# Fitting an antibody to a polar surface of MgsR

How does an antibody grip a surface whose glutamines, threonines and glutamates are already well served by water? Burying such groups calls for replacement hydrogen bonds, while the leucines among them invite nonpolar contact. This is the problem posed by a patch of helix, strand and loop on the transcriptional regulator MgsR from Gammaproteobacteria.

Target sequence: MTAILYGIKNCDTVKKARRFLENNNINYQFHDFRQEGISTQLITGWCQLTSWENLLNKRSRTYRELADSIKNNINETSIIQLVCEQPTLIKRPVLSYQGQLYIGYSDKEYQEIFSHA

Starting antibody Fv: VH: EVQLLESGGGLVQPGGSLRLSCAASGFTFSKYQMSWVRQAPGKGLEWVSSISASGSRTYYADSVKGRFTISRDNSKNTLYLQMNSLRAEDTAVYYCARDEVNDIPGAYYMGVWGQGTTVTVSS VL: QAVLTQPASLSASPGASASLTCTLRSGYNVGLFIMYWYQQKPGSPPQYLLRYNLDGSKQQGSGVPSRFSGSKDASANAGILLISGLQSEDEADYYCMILKNRVFVFGGGTKLTVL

Structure prediction before any mutation:
Amino acid sequence: MTAILYGIKNCDTVKKARRFLENNNINYQFHDFRQEGISTQLITGWCQLTSWENLLNKRSRTYRELADSIKNNINETSIIQLVCEQPTLIKRPVLSYQGQLYIGYSDKEYQEIFSHA
Amino acid sequence: EVQLLESGGGLVQPGGSLRLSCAASGFTFSKYQMSWVRQAPGKGLEWVSSISASGSRTYYADSVKGRFTISRDNSKNTLYLQMNSLRAEDTAVYYCARDEVNDIPGAYYMGVWGQGTTVTVSS
Amino acid sequence: QAVLTQPASLSASPGASASLTCTLRSGYNVGLFIMYWYQQKPGSPPQYLLRYNLDGSKQQGSGVPSRFSGSKDASANAGILLISGLQSEDEADYYCMILKNRVFVFGGGTKLTVL
């Protein structure tokens, strides 16, 4: 099963993740949130593997600029619509590999993930 | 053929410990997430624990968290469940399952099951 | 309260259809979950039957006859397993399952009797 890396290509942690994958000759597909967007099916599927709270990047400018009424009422249903409209609300990178989601990048974690590739 | 073979079940007193093993064959073990599922006598299925293909990620049901430890040895094609501080409600048949990964994001299910090993926790 | 509720038993005649329901607790929305189904015959481990995906597509397990099908009833907040053309070999326990935040949750099971 091919690895899929999700993120924004200009993001430093995404660049680090891509460099790791390329240097280790890992076949992967890159999904750029800004160019390709995020479908409701994709986010709903991710929420089966992790909590919506864990996906949400509360440190993003996009999140900080949301109206207080929206921030205070985010739930499992509303987060899906919000993220599809504004993909930068999602933490990055997200790696989908062998049915697992890995949020963020660390050298150690990626070495462990791909030790048997 | 794909096979999963559990062992290590038995009779144990409350507070005791057991280690279950699941020997895998017929597939590339290191590429699959694995799960333990249990079934108390006359009851339904209850997921217990899962471990990622590399072993880097482990997940537990709230009912066993802190007492059970899932692990794997990919060089021996073996899955383990260390069960400590056993209680009467842990009495069940314990199944080893291979989790199937597919082309639908978030689609994940137990596609291959072992025959189970019986754990009885009784004074 | 239980996340997934299934009727404890159901009976149907050979050749008829059986509709097995799996109802999600209030606070859950069946539209946000893939609904999985397993069959367990006496003395045997469970076997994966099929799933009904988020986009409405379906996937049968290996060797599962096409007379088994899945759907959702949004008004009842439930997943549905339909077994048409019932055969005596369909007599078994049936479990639904969902995956939420990496937790697999099974229903209590329905014992299907084919008379």

All structures and outcomes here are computed rather than measured, with binding changes reflecting how a structure prediction model rates each variant's interface. HC and LC mark the antibody's heavy and light chains, each numbered sequentially, and residues without a chain label belong to MgsR. Every variant is built on, and compared with, the best design so far.

## 1. HC Tyr59His

Q: HC Tyr59, in CDR-H2, hydrogen-bonds to target Gln100. What happens with histidine there?

A: Predicted binding is essentially unchanged, so the starting design stays. Histidine makes no lasting target contact, which suggests that this bond is dispensable here.

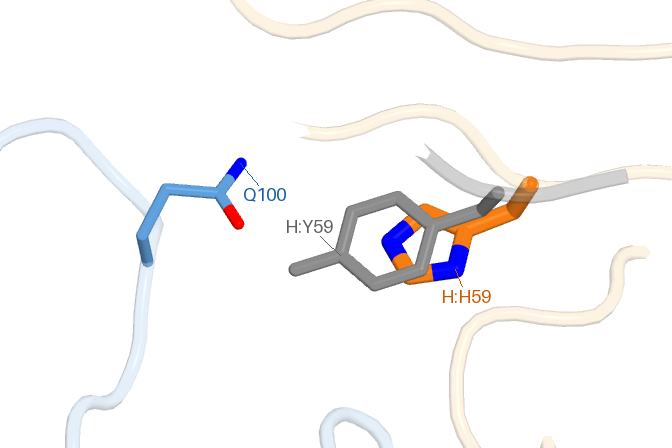
HC Tyr59His beside Gln100, with the old side chain gray, the new one orange and target residues blue. The close-ups each come from a single predicted structure, whose polar contacts are dashed; the description keeps to bonds found in a majority of the models.

## 2. LC Leu32Phe

Q: In CDR-L1, LC Leu32 rests against Thr44 on a target helix. How does an aromatic ring compare?

A: Predicted binding is sharply reduced. The model cannot place this variant reliably, so excess bulk is only a possible explanation.

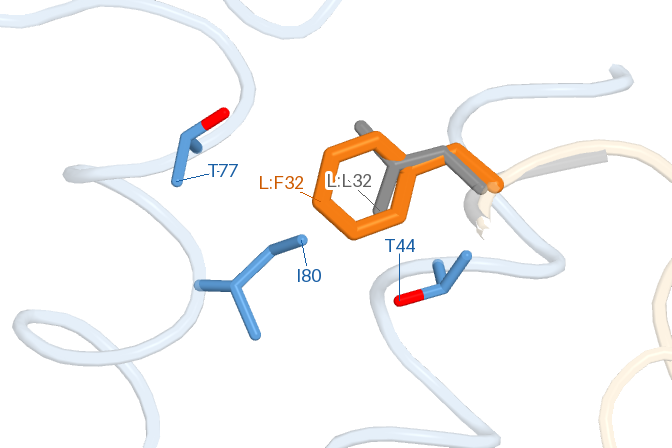
LC Leu32Phe with target Thr44, Thr77 and Ile80.

## 3. HC Arg57His/LC Leu54His

Q: HC Arg57 in CDR-H2 bonds to the Leu101 backbone, lies against Tyr102 and forms a salt bridge with Glu109. LC Leu54 in CDR-L2 touches Thr44. What if both become histidine?

A: The pair greatly reduces predicted binding. No dependable pose emerges, and neither swap can be blamed alone.

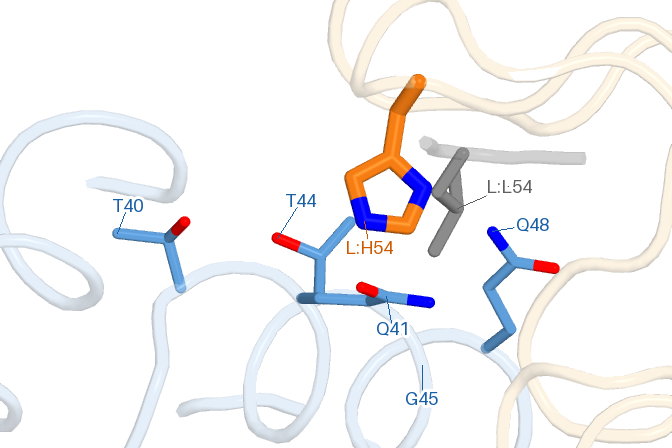
LC Leu54His with target Gln41, Thr44, Gly45 and Gln48.

## 4. LC Leu32Arg

Q: What if long, positively charged arginine replaces LC Leu32 against Thr44?

A: Predicted binding is reduced. The modelled arrangement is too uncertain to show why.

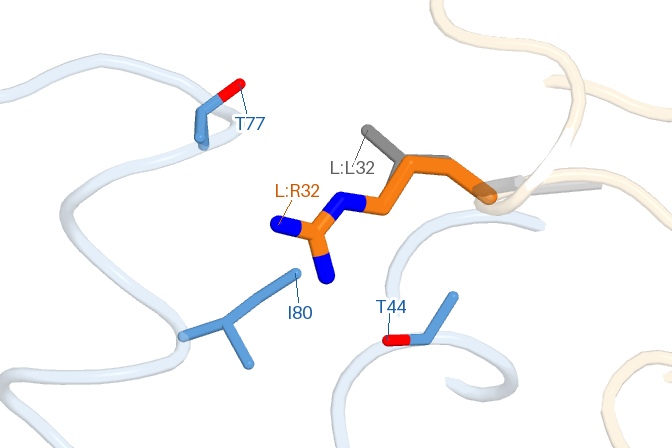
LC Leu32Arg near target Thr44, Thr77 and Ile80.

## 5. HC Ala107Val/LC Asn101Gln

Q: HC Ala107 in CDR-H3 has no consistent target contact. LC Asn101 in CDR-L3 pairs backbones with Gln48, touches Thr50 and Ser51, and bonds to the Ser51 backbone. What does enlarging both do?

A: It improves predicted binding, and both swaps carry forward. Glutamine keeps those contacts except the Ser51 hydrogen bond, while valine still has no steady partner. The contacts neither explain the gain nor reveal which swap supplies it.

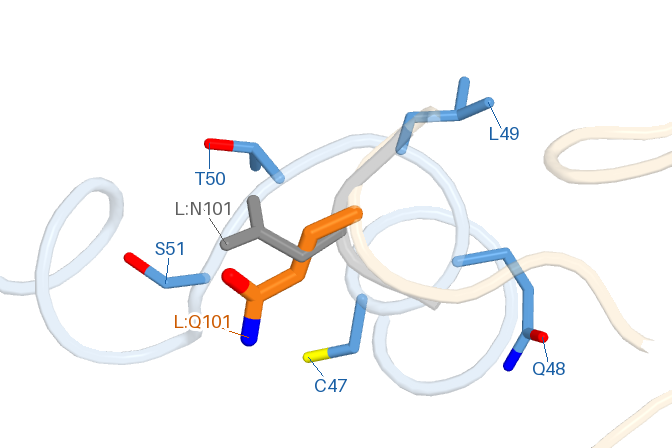
LC Asn101Gln alongside target Cys47 through Ser51.

## 6. LC Leu32Asp

Q: LC Leu32 now touches Thr44 and Glu76, and its backbone bonds to Gln48. How does a short, acidic side chain fare?

A: With aspartate, predicted binding is reduced. Only the backbone bond survives, so lost nonpolar contact is a likely cause, perhaps compounded by repulsion from Glu76.

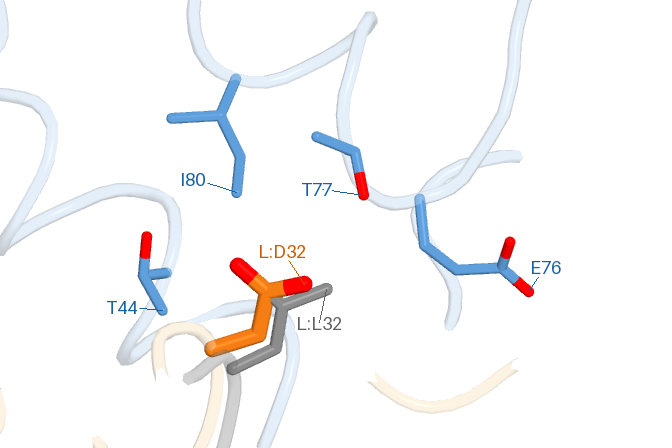
LC Leu32Asp with target Thr44, Glu76, Thr77 and Ile80.

## 7. LC Gln101Glu

Q: LC Gln101 pairs backbones with Gln48 and leans on Thr50 and Ser51. Does a negative charge matter here?

A: Predicted binding stays about the same, and glutamine is retained. Glutamate makes the same contacts, which apparently depend little on charge.

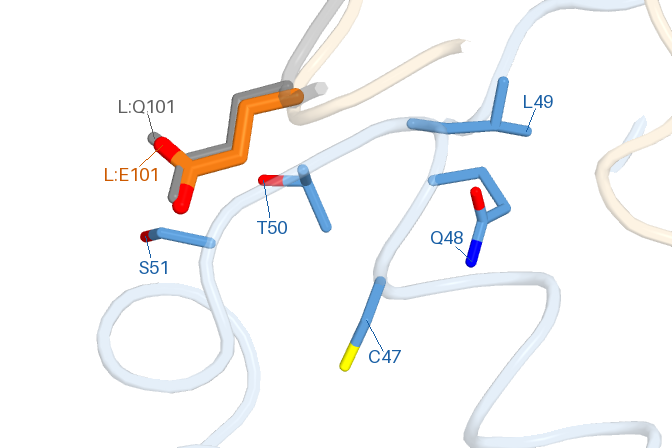
LC Gln101Glu beside target Cys47 through Ser51.

## 8. LC Arg102Met

Q: LC Arg102 in CDR-L3 shares a backbone hydrogen bond with Gln48 and lies against Leu49. What does methionine do in its place?

A: Predicted binding is greatly improved, making this the best design so far. Both contacts persist. Methionine probably suits Leu49 because it offers a flexible, nonpolar chain without the cost of drawing a charge away from water.

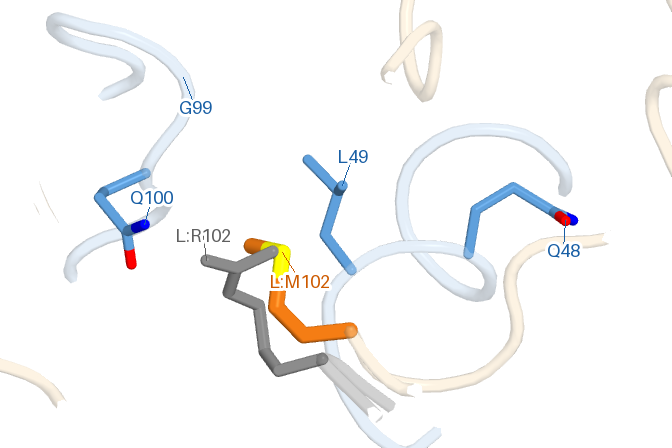
LC Arg102Met with target Gln48, Leu49, Gly99 and Gln100.

## 9. HC Ser52Leu

Q: Small HC Ser52 in CDR-H2 sits against Gln100. What follows from swapping in leucine?

A: Reduced predicted binding follows. Leucine still touches Gln100, but HC Gln33 loses its hydrogen bond to that residue, suggesting that the added bulk disturbs a polar network.

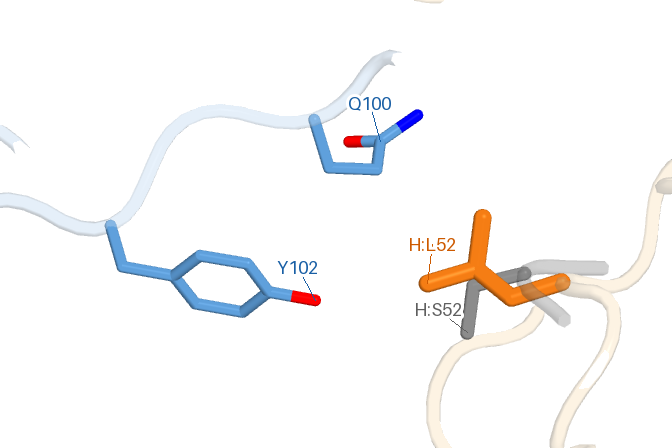
HC Ser52Leu near target Gln100 and Tyr102.

## 10. LC Leu99His

Q: LC Leu99 in CDR-L3 presses against Gln48. How does histidine's polar ring compare?

A: Predicted binding is strongly reduced. Histidine only grazes Gln48. Although LC Lys100 gains contact there, LC Met102 loses its hold on Gln48 and Leu49, and LC Leu32 leaves Thr44. A poor local fit seems to unsettle both loops.

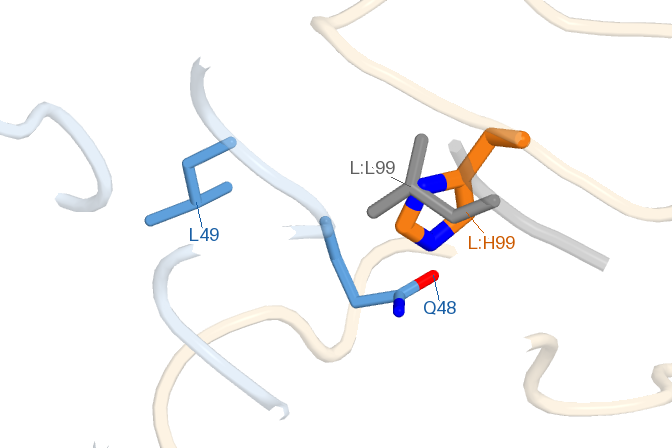
LC Leu99His with target Gln48 and Leu49.

## 11. LC Leu32Arg

Q: LC Leu32 touches Thr44 and bonds through its backbone to Gln48. How does arginine fare in the updated design?

A: Again, predicted binding is reduced. Arginine keeps both contacts and adds packing and a hydrogen bond with Thr77, so contacts alone do not explain the loss. Taken with phenylalanine and aspartate, it suggests a preference for a moderately sized aliphatic side chain.

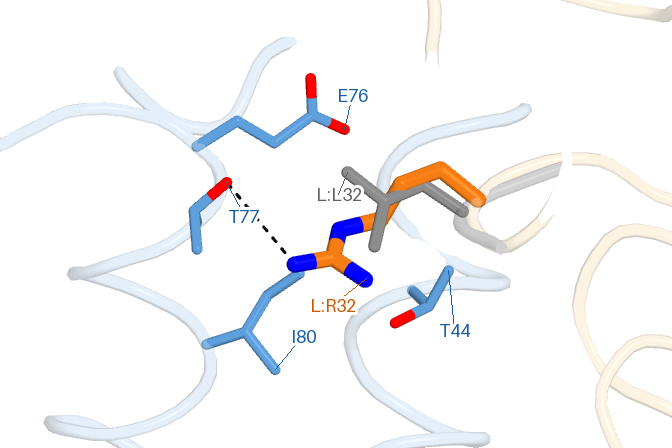
LC Leu32Arg among target Thr44, Glu76, Thr77 and Ile80.

## 12. LC Leu99Val

Q: Suppose LC Leu99, lying against Gln48, stays nonpolar but shortens to valine?

A: The swap reduces predicted binding. Valine scarcely reaches Gln48. Since histidine also loosens this contact, leucine's length and shape probably both matter.

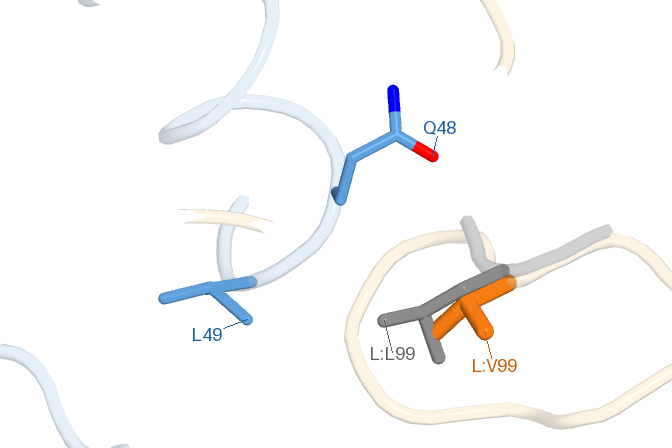
LC Leu99Val beside target Gln48 and Leu49.

## 13. HC Tyr108Leu

Q: HC Tyr108 in CDR-H3 touches Leu49 and Gly99, and hydrogen-bonds to Gln100 and the Gly99 backbone. What happens with leucine?

A: Predicted binding is improved, and the swap is kept. Leucine only brushes Leu49 and Gly99, while HC Tyr59 gains packing against Gln100. Removing the ring may let neighbors settle better, and its hydrogen bonds may have barely repaid the cost of displacing water.

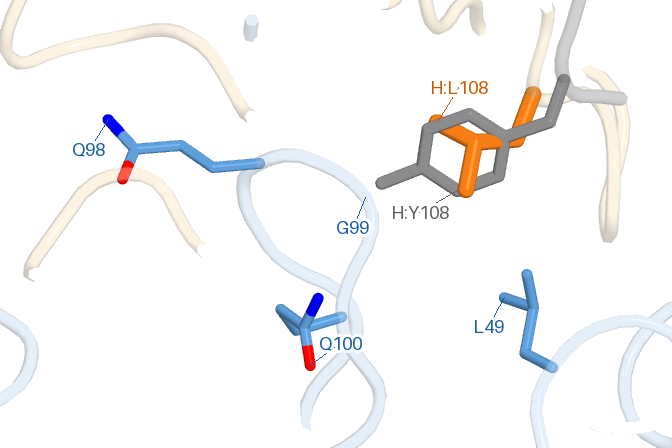
HC Tyr108Leu with target Leu49, Gln98, Gly99 and Gln100.

## 14. LC Phe33Tyr

Q: LC Phe33 in CDR-L1 lightly touches Gln48. What does adding a hydroxyl do?

A: It leaves predicted binding about level, so phenylalanine stays. Tyrosine skims Gln48 and Glu76, and LC Gln101 loses a backbone bond to Cys47. These shifts appear to matter little overall.

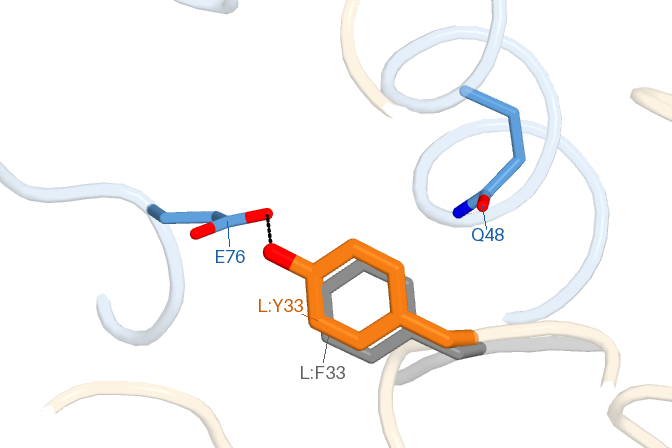
LC Phe33Tyr near target Gln48 and Glu76.

## 15. HC Lys31Thr/HC Gln33Thr

Q: In CDR-H1, HC Lys31 grazes Gln98 and HC Gln33 bonds to Gln100. What if both become threonine?

A: Predicted binding is virtually unchanged, and neither swap is kept. HC Thr31 still grazes Gln98, while HC Thr33 bonds to the Gln98 backbone, possibly offsetting the lost Gln100 bond.

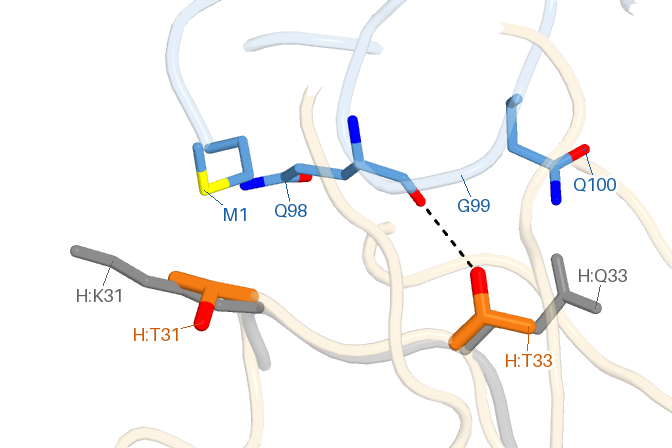
HC Lys31Thr/HC Gln33Thr with target Met1, Gln98, Gly99 and Gln100.

## 16. HC Lys31Asp/LC Gln101Tyr

Q: HC Lys31 brushes Gln98, while LC Gln101 pairs backbones with Cys47 and Gln48 and touches Thr50 and Ser51. How do a charge reversal and an aromatic ring fare together?

A: They leave predicted binding much the same and are not carried forward. Aspartate remains peripheral. Tyrosine preserves the contacts, adding packing against Cys47 and a bond to Glu76, consistent with a position that works largely through its backbone.

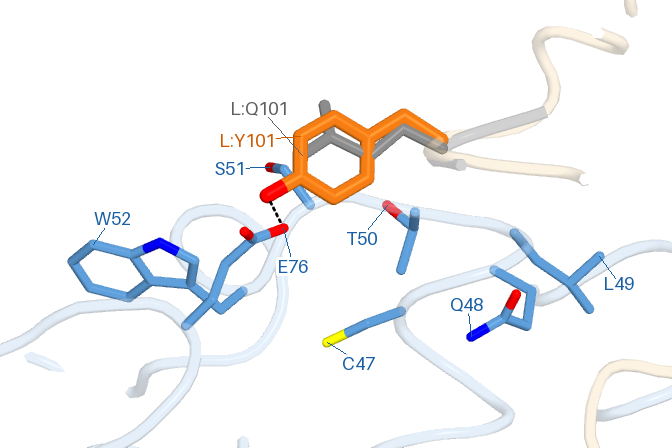
LC Gln101Tyr with target Cys47 through Trp52 and Glu76.

## 17. HC Gln33Ser/HC Ser52Leu

Q: HC Gln33 bonds to Gln100, and HC Ser52 rests against it. What if the first shrinks while the second grows?

A: Predicted binding is reduced. Serine hardly reaches Gln100, while leucine touches Gln100 and Tyr102. HC Ala53 trades its Gln98 contact for a backbone bond to Gln100, and the bonds from HC Arg57 to Leu101 and HC Tyr59 to Gln100 disappear. Leucine is unfavorable alone, so crowding is plausible here too.

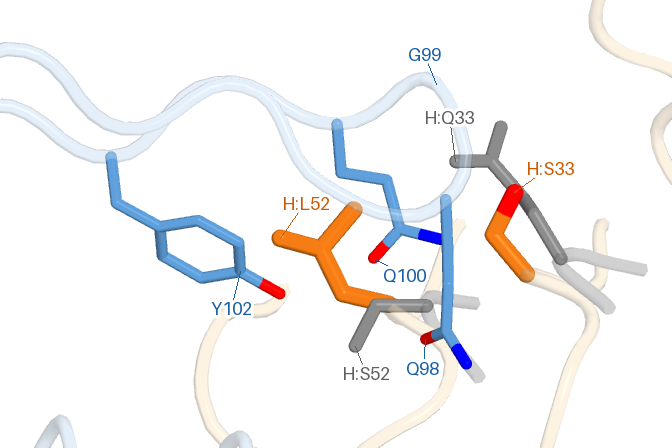
HC Gln33Ser/HC Ser52Leu with target Gln98, Gly99, Gln100 and Tyr102.

## What the predictions favor

The best design overall is variant 13, carrying HC Ala107Val/HC Tyr108Leu/LC Asn101Gln/LC Arg102Met. Its predicted binding is greatly improved over the start, and its interface is modelled with confidence.

Final sequence: VH: EVQLLESGGGLVQPGGSLRLSCAASGFTFSKYQMSWVRQAPGKGLEWVSSISASGSRTYYADSVKGRFTISRDNSKNTLYLQMNSLRAEDTAVYYCARDEVNDIPGVLYMGVWGQGTTVTVSS VL: QAVLTQPASLSASPGASASLTCTLRSGYNVGLFIMYWYQQKPGSPPQYLLRYNLDGSKQQGSGVPSRFSGSKDASANAGILLISGLQSEDEADYYCMILKQMVFVFGGGTKLTVL

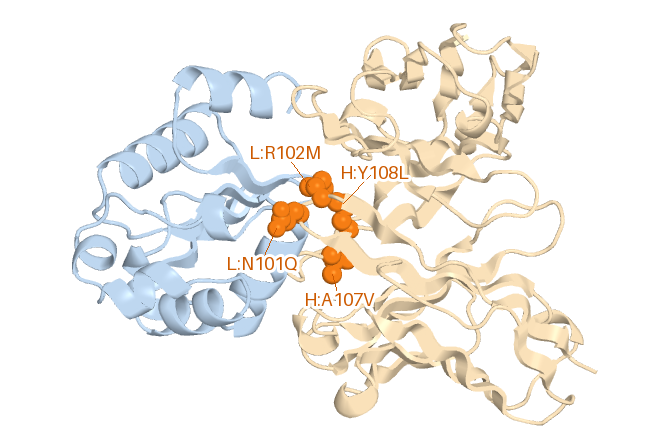
The final complex, with MgsR pale blue, the antibody pale orange and side chains that differ from the start as orange spheres.

Along the target helix, the predictions favor well-fitted nonpolar side chains: LC Leu32 against Thr44, LC Leu99 against Gln48 and LC Met102 against Leu49. Backbone hydrogen bonds to Cys47 and Gln48 supply the polar grip, and LC position 101 accepts glutamine, glutamate or, in a paired swap, tyrosine.

At the target strand, the favored design keeps small HC Ser52 within a polar network around Gln100, with HC Arg57 reaching Leu101, Tyr102 and Glu109, although that arginine is never tested alone. Leucine is preferred to tyrosine at HC position 108, despite making less contact.

The predictions argue against charge or phenylalanine at LC position 32, histidine or valine at LC position 99, leucine at HC position 52, and paired histidines at HC position 57 and LC position 54. On this surface, they favor a comfortable fit over simply adding contacts.